The surface that the binder covers is mostly helical and has two characters: long, positively charged side chains, many of them arginines, and nonpolar patches set among them. A few acidic residues interrupt the positive charge. This surface belongs to a DNA-binding transcriptional regulator of the MarR family from Sphingomonas jatrophae, shown whole or as a single domain. The binder is a small helical protein of 94 residues.

Target sequence: MSEGSDRSDASGLLVEMIEQGVFRIYRSLRQQPALKDMAPQDPVLLKQVARRPGIGLSDLARLERLRAPTITSHINRLTAAGLVRRVHDSHDRRRVGLHITAKGQRAIRHATEVRHAFIAERVAALSEAEVEALRIAAPILMRLGDDPAGDIPES
Starting binder sequence: MKKMTDKEFEEYIEKLNRELGPKEKLSPREKRKLEEVIEFQRLSARAAYRHFKDSMSKEEMEAVLRYTVKAYYKVFEDLLFMMRLEEEEEAEEQ

Two binder helices do the work. On helix 2, Leu43 and Ser44 sit against the target's Arg135, Arg50 forms a salt bridge with the target's Glu132, and Ala47, His51 and Phe52 gather around its Ile136. On helix 3, Tyr67, Thr68, Ala71 and Lys74 cover the target's Pro139, Met142, Arg143 and Asp146. Further along, Asp78, Phe81, Met82, Leu85 and Glu89 run past Lys47, Ala50 and Arg51, then Gln105, Arg106, Ile108 and Arg109. The structures and binding effects described here are all computed estimates, and only experiments could confirm them.

What is the binding verdict on p.Phe81His + p.Met82Phe, two neighboring replacements on helix 3 of the binder?

Predicted unfavorable: weaker binding. The parent sequence stays as it is. Before the change, Phe81 lies against the target's Ala50 and Arg51, and Met82 against its Ile108 and Arg109. His81 keeps only Arg51, while Phe82 keeps Ile108, loses Arg109 and picks up Lys47. A likely reason is that histidine, being more polar, suits the nonpolar contact with Ala50 less well, but the two replacements arrive together and their effects can't be separated.

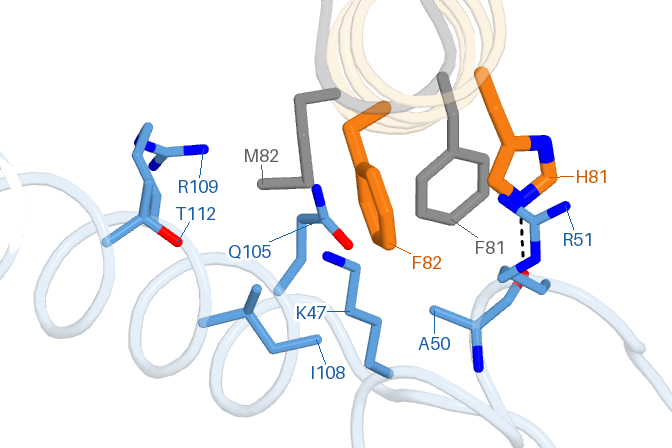
Close-up of p.Phe81His + p.Met82Phe, with the old side chains in gray, the new ones in orange and target residues including Ala50, Arg51, Ile108 and Arg109 in blue. Throughout, dashed lines are the polar contacts of just the one model drawn; the description keeps to bonds found in a majority of the models.

Say we engineer p.Asp78Glu + p.Glu88Asn into the binder, both on helix 3. Gain, loss, or no real change in binding?

A predicted gain, and this mutant becomes the parent sequence. Asp78 already forms salt bridges with the target's Lys47 and Arg51, and Glu78 keeps both. Residue 88 has only a faint contact with the target's Gln105, before and after. Nearby, Phe81 now also rests on Lys47. Glutamate carries the same charge on a longer side chain, which may suit two basic partners, yet the contacts don't show which replacement brings the gain.

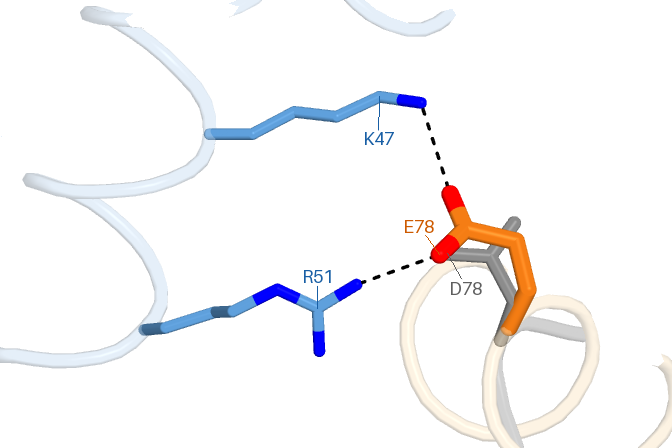
Close-up of p.Asp78Glu beside the target's Lys47 and Arg51.

Classify the effect of p.Phe40Glu, on helix 2 of the binder, on interface affinity: enhancing, neutral, or detrimental?

Enhancing, by prediction, and the mutant is carried forward as the new parent sequence. Phe40 has no lasting contact with the target. Glu40 lies against the target's Arg135 and forms a salt bridge with it. Because this replacement is made alone, the predicted improvement belongs to it, and the probable reason is simple: a negative charge now meets a positive one where an aromatic ring had no partner.

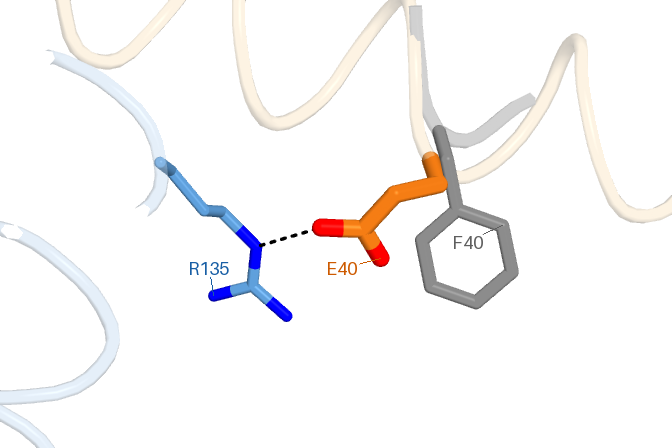
Close-up of p.Phe40Glu beside the target's Arg135.

In the computational model, does p.Glu36Gln + p.Val64His, one replacement on helix 2 and one on helix 3, tighten or loosen the complex with the target?

Neither; the modelled complex is about as strong as before, and the parent sequence is kept. Residue 36 has no steady target contact as either glutamate or glutamine. Val64 has none either, but His64 reaches the target's Ile140. Tyr67 also gains contact with Asp146, while Ala71 loses Pro139 and the backbone of Glu89 loses its hydrogen bond to Gln105. These gains and losses may roughly cancel.

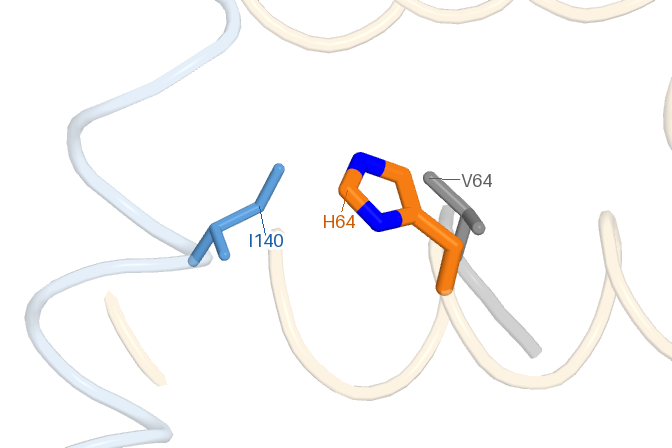
Close-up of p.Val64His beside the target's Ile140.

What is the binding verdict on p.Asn88Lys, on helix 3 of the binder?

Predicted indifferent: no real change. The parent sequence is retained. Asn88 grazes the target's Gln105, and Lys88 does no more. Around it, Glu89 gains a salt bridge with Arg106, while Met82 loses Thr112 and Leu85 loses Ile108. The added positive charge finds no acidic partner on the target, which may be why it brings no advantage.

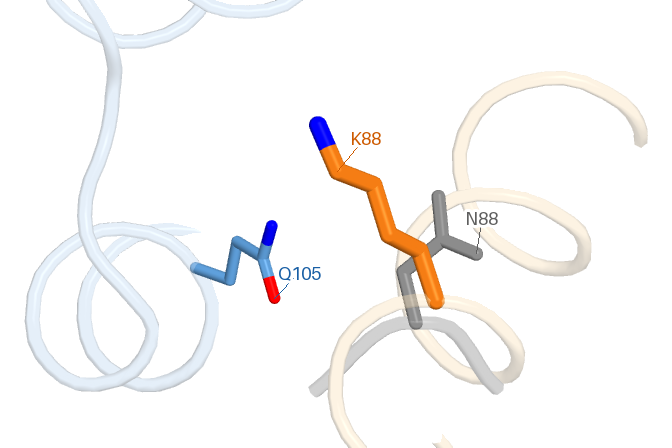
Close-up of p.Asn88Lys beside the target's Gln105.

Say we engineer p.Leu79Asn into helix 3 of the binder. Gain, loss, or no real change in binding?

No real change is predicted, so the parent sequence stands. Neither Leu79 nor Asn79 has a steady contact with the target, although the helix they belong to lies along it. Exchanging a nonpolar side chain for a polar one probably matters little to binding where the target is out of reach. Whether it affects the binder's own folding is a separate matter, which the contacts don't address.

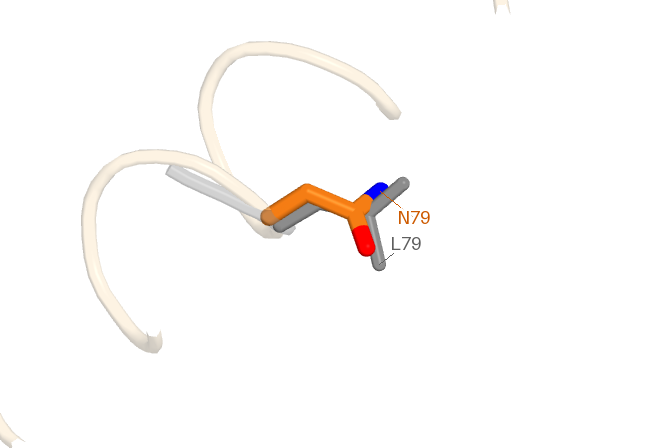
Close-up of p.Leu79Asn, with no target residue close enough to be drawn.

Classify the effect of p.Val64His + p.Asn88Lys, both on helix 3, on interface affinity: enhancing, neutral, or detrimental?

Neutral, as far as the model can tell, and the parent sequence is unchanged. His64 again touches the target's Ile140, which Val64 doesn't reach, and Lys88 has the same faint contact with Gln105 as Asn88. Elsewhere, Val75 gains Met142, Ala71 loses Pro139, and the backbone of Glu89 loses its hydrogen bond to Gln105. As a plausible reading, the new contact at Ile140 is offset by the losses further along the helix.

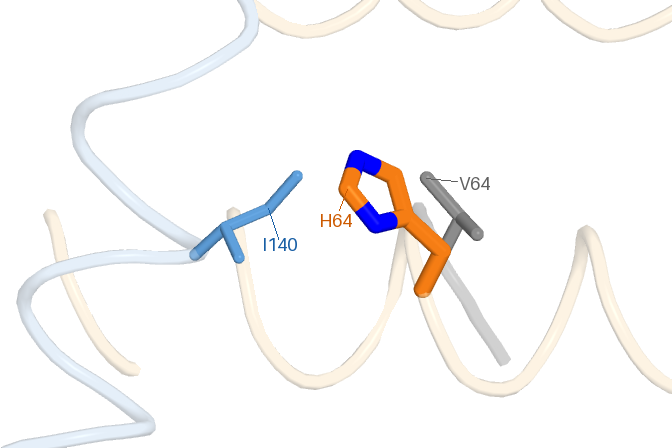
Close-up of p.Val64His beside the target's Ile140.

In the computational model, does p.Lys15Glu, on helix 1 of the binder, tighten or loosen the complex with the target?

Neither; the predicted strength is about the same, and the parent sequence remains. Residue 15 makes no steady contact with the target as lysine or as glutamate. The one difference at the interface is distant: Glu89 no longer rests against Gln105. Reversing a charge usually matters most beside a charged partner, and here the target offers none within reach.

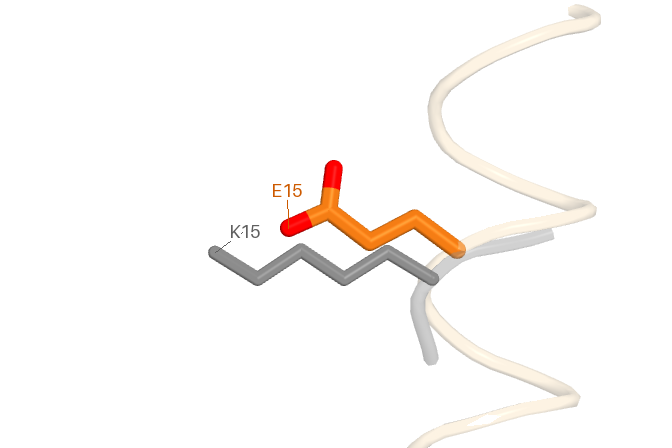
Close-up of p.Lys15Glu, with no target residue close enough to be drawn.

What is the binding verdict on p.Met82Leu, on helix 3 of the binder?

Indifferent, by prediction: no real change. The parent sequence is kept. Met82 lies against the target's Ile108, Arg109 and Thr112. Leu82 keeps only light contact with Ile108 and Thr112 and no longer meets Arg109. The thinner contact might suggest a penalty, but none is predicted; perhaps it is enough that leucine is also nonpolar.

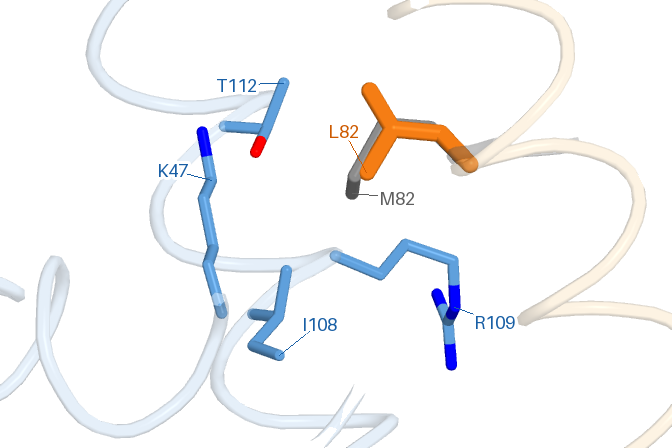
Close-up of p.Met82Leu beside target residues including Ile108, Arg109 and Thr112.

Say we engineer p.Glu92Thr near the end of helix 3. Gain, loss, or no real change in binding?

The prediction is no real change, and the parent sequence stays in place. Glu92 makes only slight contact with the target's Thr101, Ala102 and Gln105. Thr92 keeps the slight contact with Ala102 and Gln105 and loses Thr101. Glu92 has no salt bridge to give up, so removing its charge probably costs little.

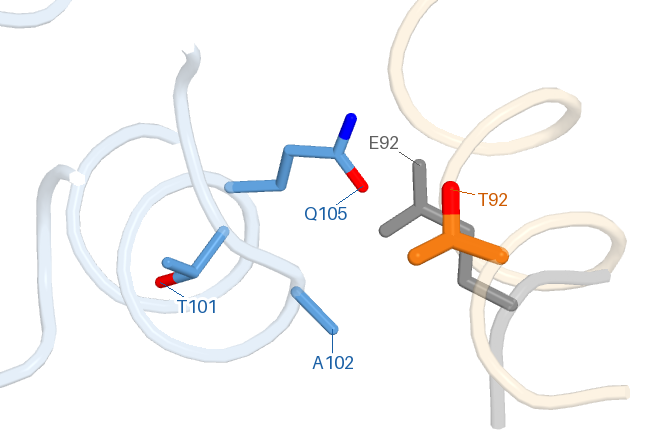
Close-up of p.Glu92Thr beside the target's Thr101, Ala102 and Gln105.

Classify the effect of p.Glu36Gln + p.Asn88Lys, on helices 2 and 3, on interface affinity: enhancing, neutral, or detrimental?

Predicted neutral, with no change to the parent sequence. Residue 36 has no steady target contact in either form, and residue 88 only grazes the target's Gln105, whether asparagine or lysine. Both replacements alter charge, but neither creates a salt bridge with the target, which fits the flat result.

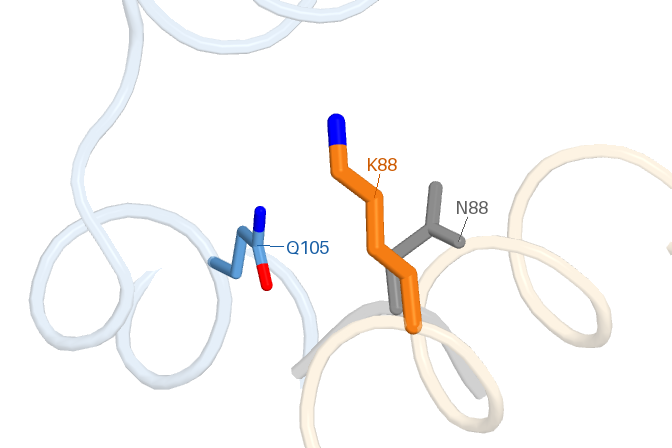
Close-up of p.Asn88Lys beside the target's Gln105.

In the computational model, does p.Thr68Val + p.Glu77Gln, both on helix 3, tighten or loosen the complex with the target?

Neither; the modelled complex holds about as well as before, and the parent sequence is not replaced. Thr68 sits against the target's Pro139, and Val68 does the same. Residue 77 has no steady target contact before or after. Glu89 gains a salt bridge with Arg106, though no overall benefit is predicted. Threonine and valine are similar in size, which probably explains why the contact with Pro139 survives.

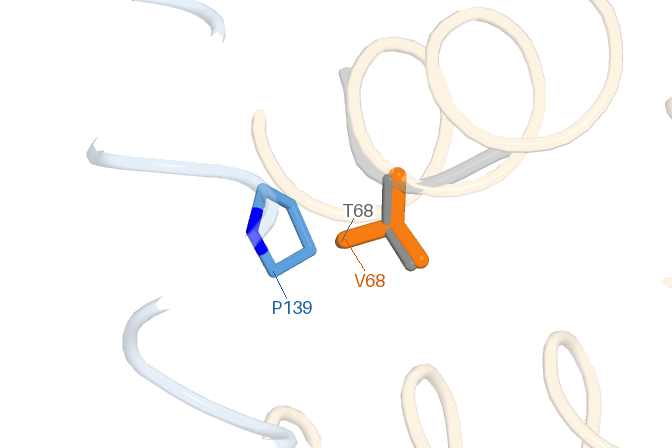
Close-up of p.Thr68Val beside the target's Pro139.

What is the binding verdict on p.Glu78Asp, which returns this helix 3 position to its starting residue while Asn88 and Glu40 stay in place?

Predicted indifferent: no real change. The parent sequence keeps Glu78. Glu78 forms salt bridges with the target's Lys47 and Arg51, and Asp78 holds only the one with Arg51. Tyr67 gains Asp146, but Ala71 loses Pro139, Lys74 loses its salt bridge with Asp146, and Met82 loses Thr112. The negative charge is preserved, which may be what counts most here. The result also leaves the source of the earlier gain with Asn88 unsettled.

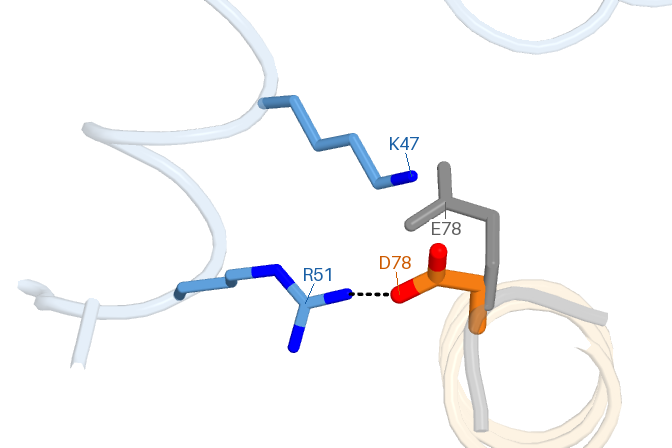
Close-up of p.Glu78Asp beside the target's Lys47 and Arg51.

Say we engineer p.Leu43Lys + p.Asn88Lys into helices 2 and 3. Gain, loss, or no real change in binding?

No real change, according to the prediction, and the parent sequence is kept. Leu43 lies against the target's Arg135. Lys43 still does, but it places one positive charge close to another. Lys88 now makes a fuller contact with Gln105 than Asn88 does. Like charges repel, so a penalty would be unsurprising at position 43; the acidic Glu40, also at Arg135, may soften it.

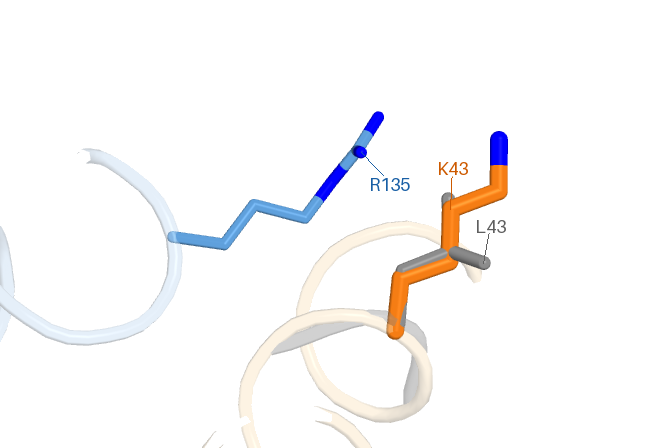
Close-up of p.Leu43Lys beside the target's Arg135.

Classify the effect of p.Phe81Ile + p.Asn88Glu, both on helix 3, on interface affinity: enhancing, neutral, or detrimental?

Detrimental, by prediction, so the parent sequence is retained. Phe81 covers the target's Ala50 and Arg51, whereas Ile81 keeps only Arg51. Glu88 has the same faint contact with Gln105 as Asn88. The backbone of Glu89 also loses its hydrogen bond to Gln105, and Glu93 loses its salt bridge with Arg106. Isoleucine is nonpolar but smaller and not aromatic, a likely handicap, though the paired replacement prevents a firm assignment.

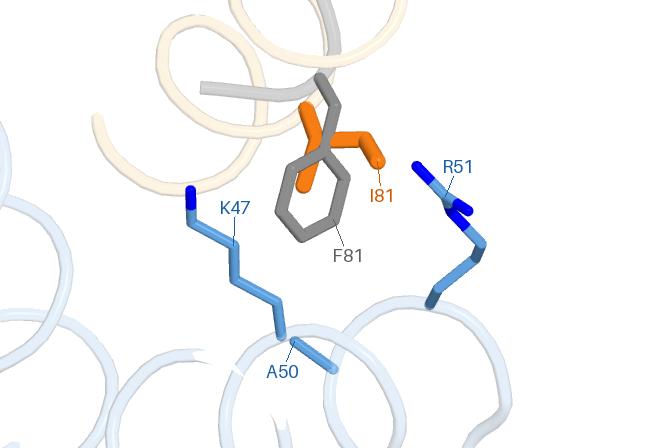
Close-up of p.Phe81Ile beside the target's Lys47, Ala50 and Arg51.

In the computational model, does p.Phe81Tyr, on helix 3 of the binder, tighten or loosen the complex with the target?

It loosens the predicted complex, and the parent sequence stands. Tyr81 still lies against the target's Ala50 and Arg51, and its side chain adds hydrogen bonds to the backbone of both. Those local contacts alone would not suggest a loss. Elsewhere, the backbone of Glu89 loses its hydrogen bond to Gln105, and Glu93 loses its salt bridge with Arg106. One possible reason is that tyrosine's polar hydroxyl is less at home in this contact than phenylalanine's plain ring.

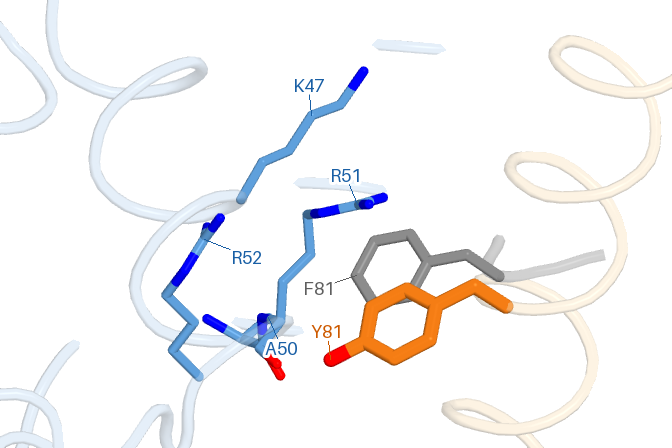
Close-up of p.Phe81Tyr beside target residues including Lys47, Ala50 and Arg51.

The best design overall is therefore the parent sequence carrying p.Phe40Glu + p.Asp78Glu + p.Glu88Asn, and its predicted binding is far better than that of the starting binder.

Final binder sequence: MKKMTDKEFEEYIEKLNRELGPKEKLSPREKRKLEEVIEEQRLSARAAYRHFKDSMSKEEMEAVLRYTVKAYYKVFEELLFMMRLEENEEAEEQ

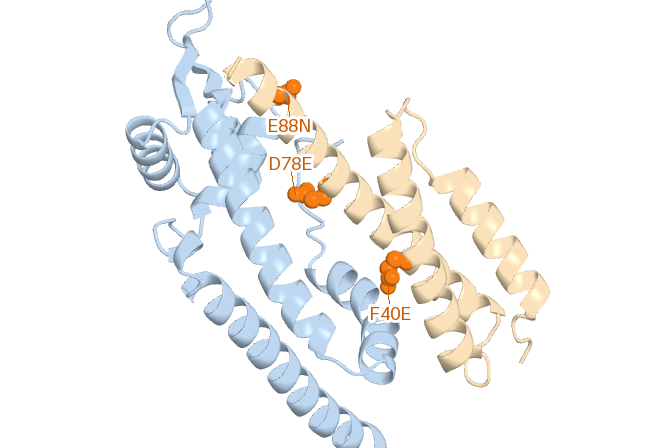
The whole final complex, with the target in pale blue, the binder in pale orange and the side chains that differ from the start as orange spheres.

What does this target want from a binder? The predictions favor acidic side chains facing its basic residues. The clearest case is position 40, where glutamate alone, meeting Arg135, is predicted to improve on phenylalanine. Position 78 also suits an acid, facing Lys47 and Arg51. Glutamate arrives there in a pair that is predicted to help, but aspartate later does about as well, so its extra length is not shown to matter. Glu89 and Glu93 face Arg106 and Arg109 in the same spirit, though neither is itself replaced.

Position 81 calls for phenylalanine against Ala50 and Arg51. Tyrosine alone is predicted to weaken binding, and histidine and isoleucine are predicted to do so in company with other replacements. A preference for a side chain that is both aromatic and wholly nonpolar fits all three results. Position 82 is more forgiving: leucine matches methionine, while phenylalanine appears only alongside His81, so its own effect is unknown. Position 68 accepts threonine or valine against Pro139, at least when Gln77 comes too.

The remaining contacts suggest keeping Arg50 opposite Glu132, Lys74 opposite Asp146, and the present residues around Ile136, Pro139 and Met142, although most of these binder positions are not tested directly. Replacements at 15 and 79, out of the target's reach, bring no predicted benefit, and neither do those at the lightly touching positions 88 and 92 when made alone. The main things to avoid are a polar or non-aromatic residue at 81 and the assumption that an added contact, such as His64 on Ile140 or the hydrogen bonds of Tyr81, must raise the predicted affinity.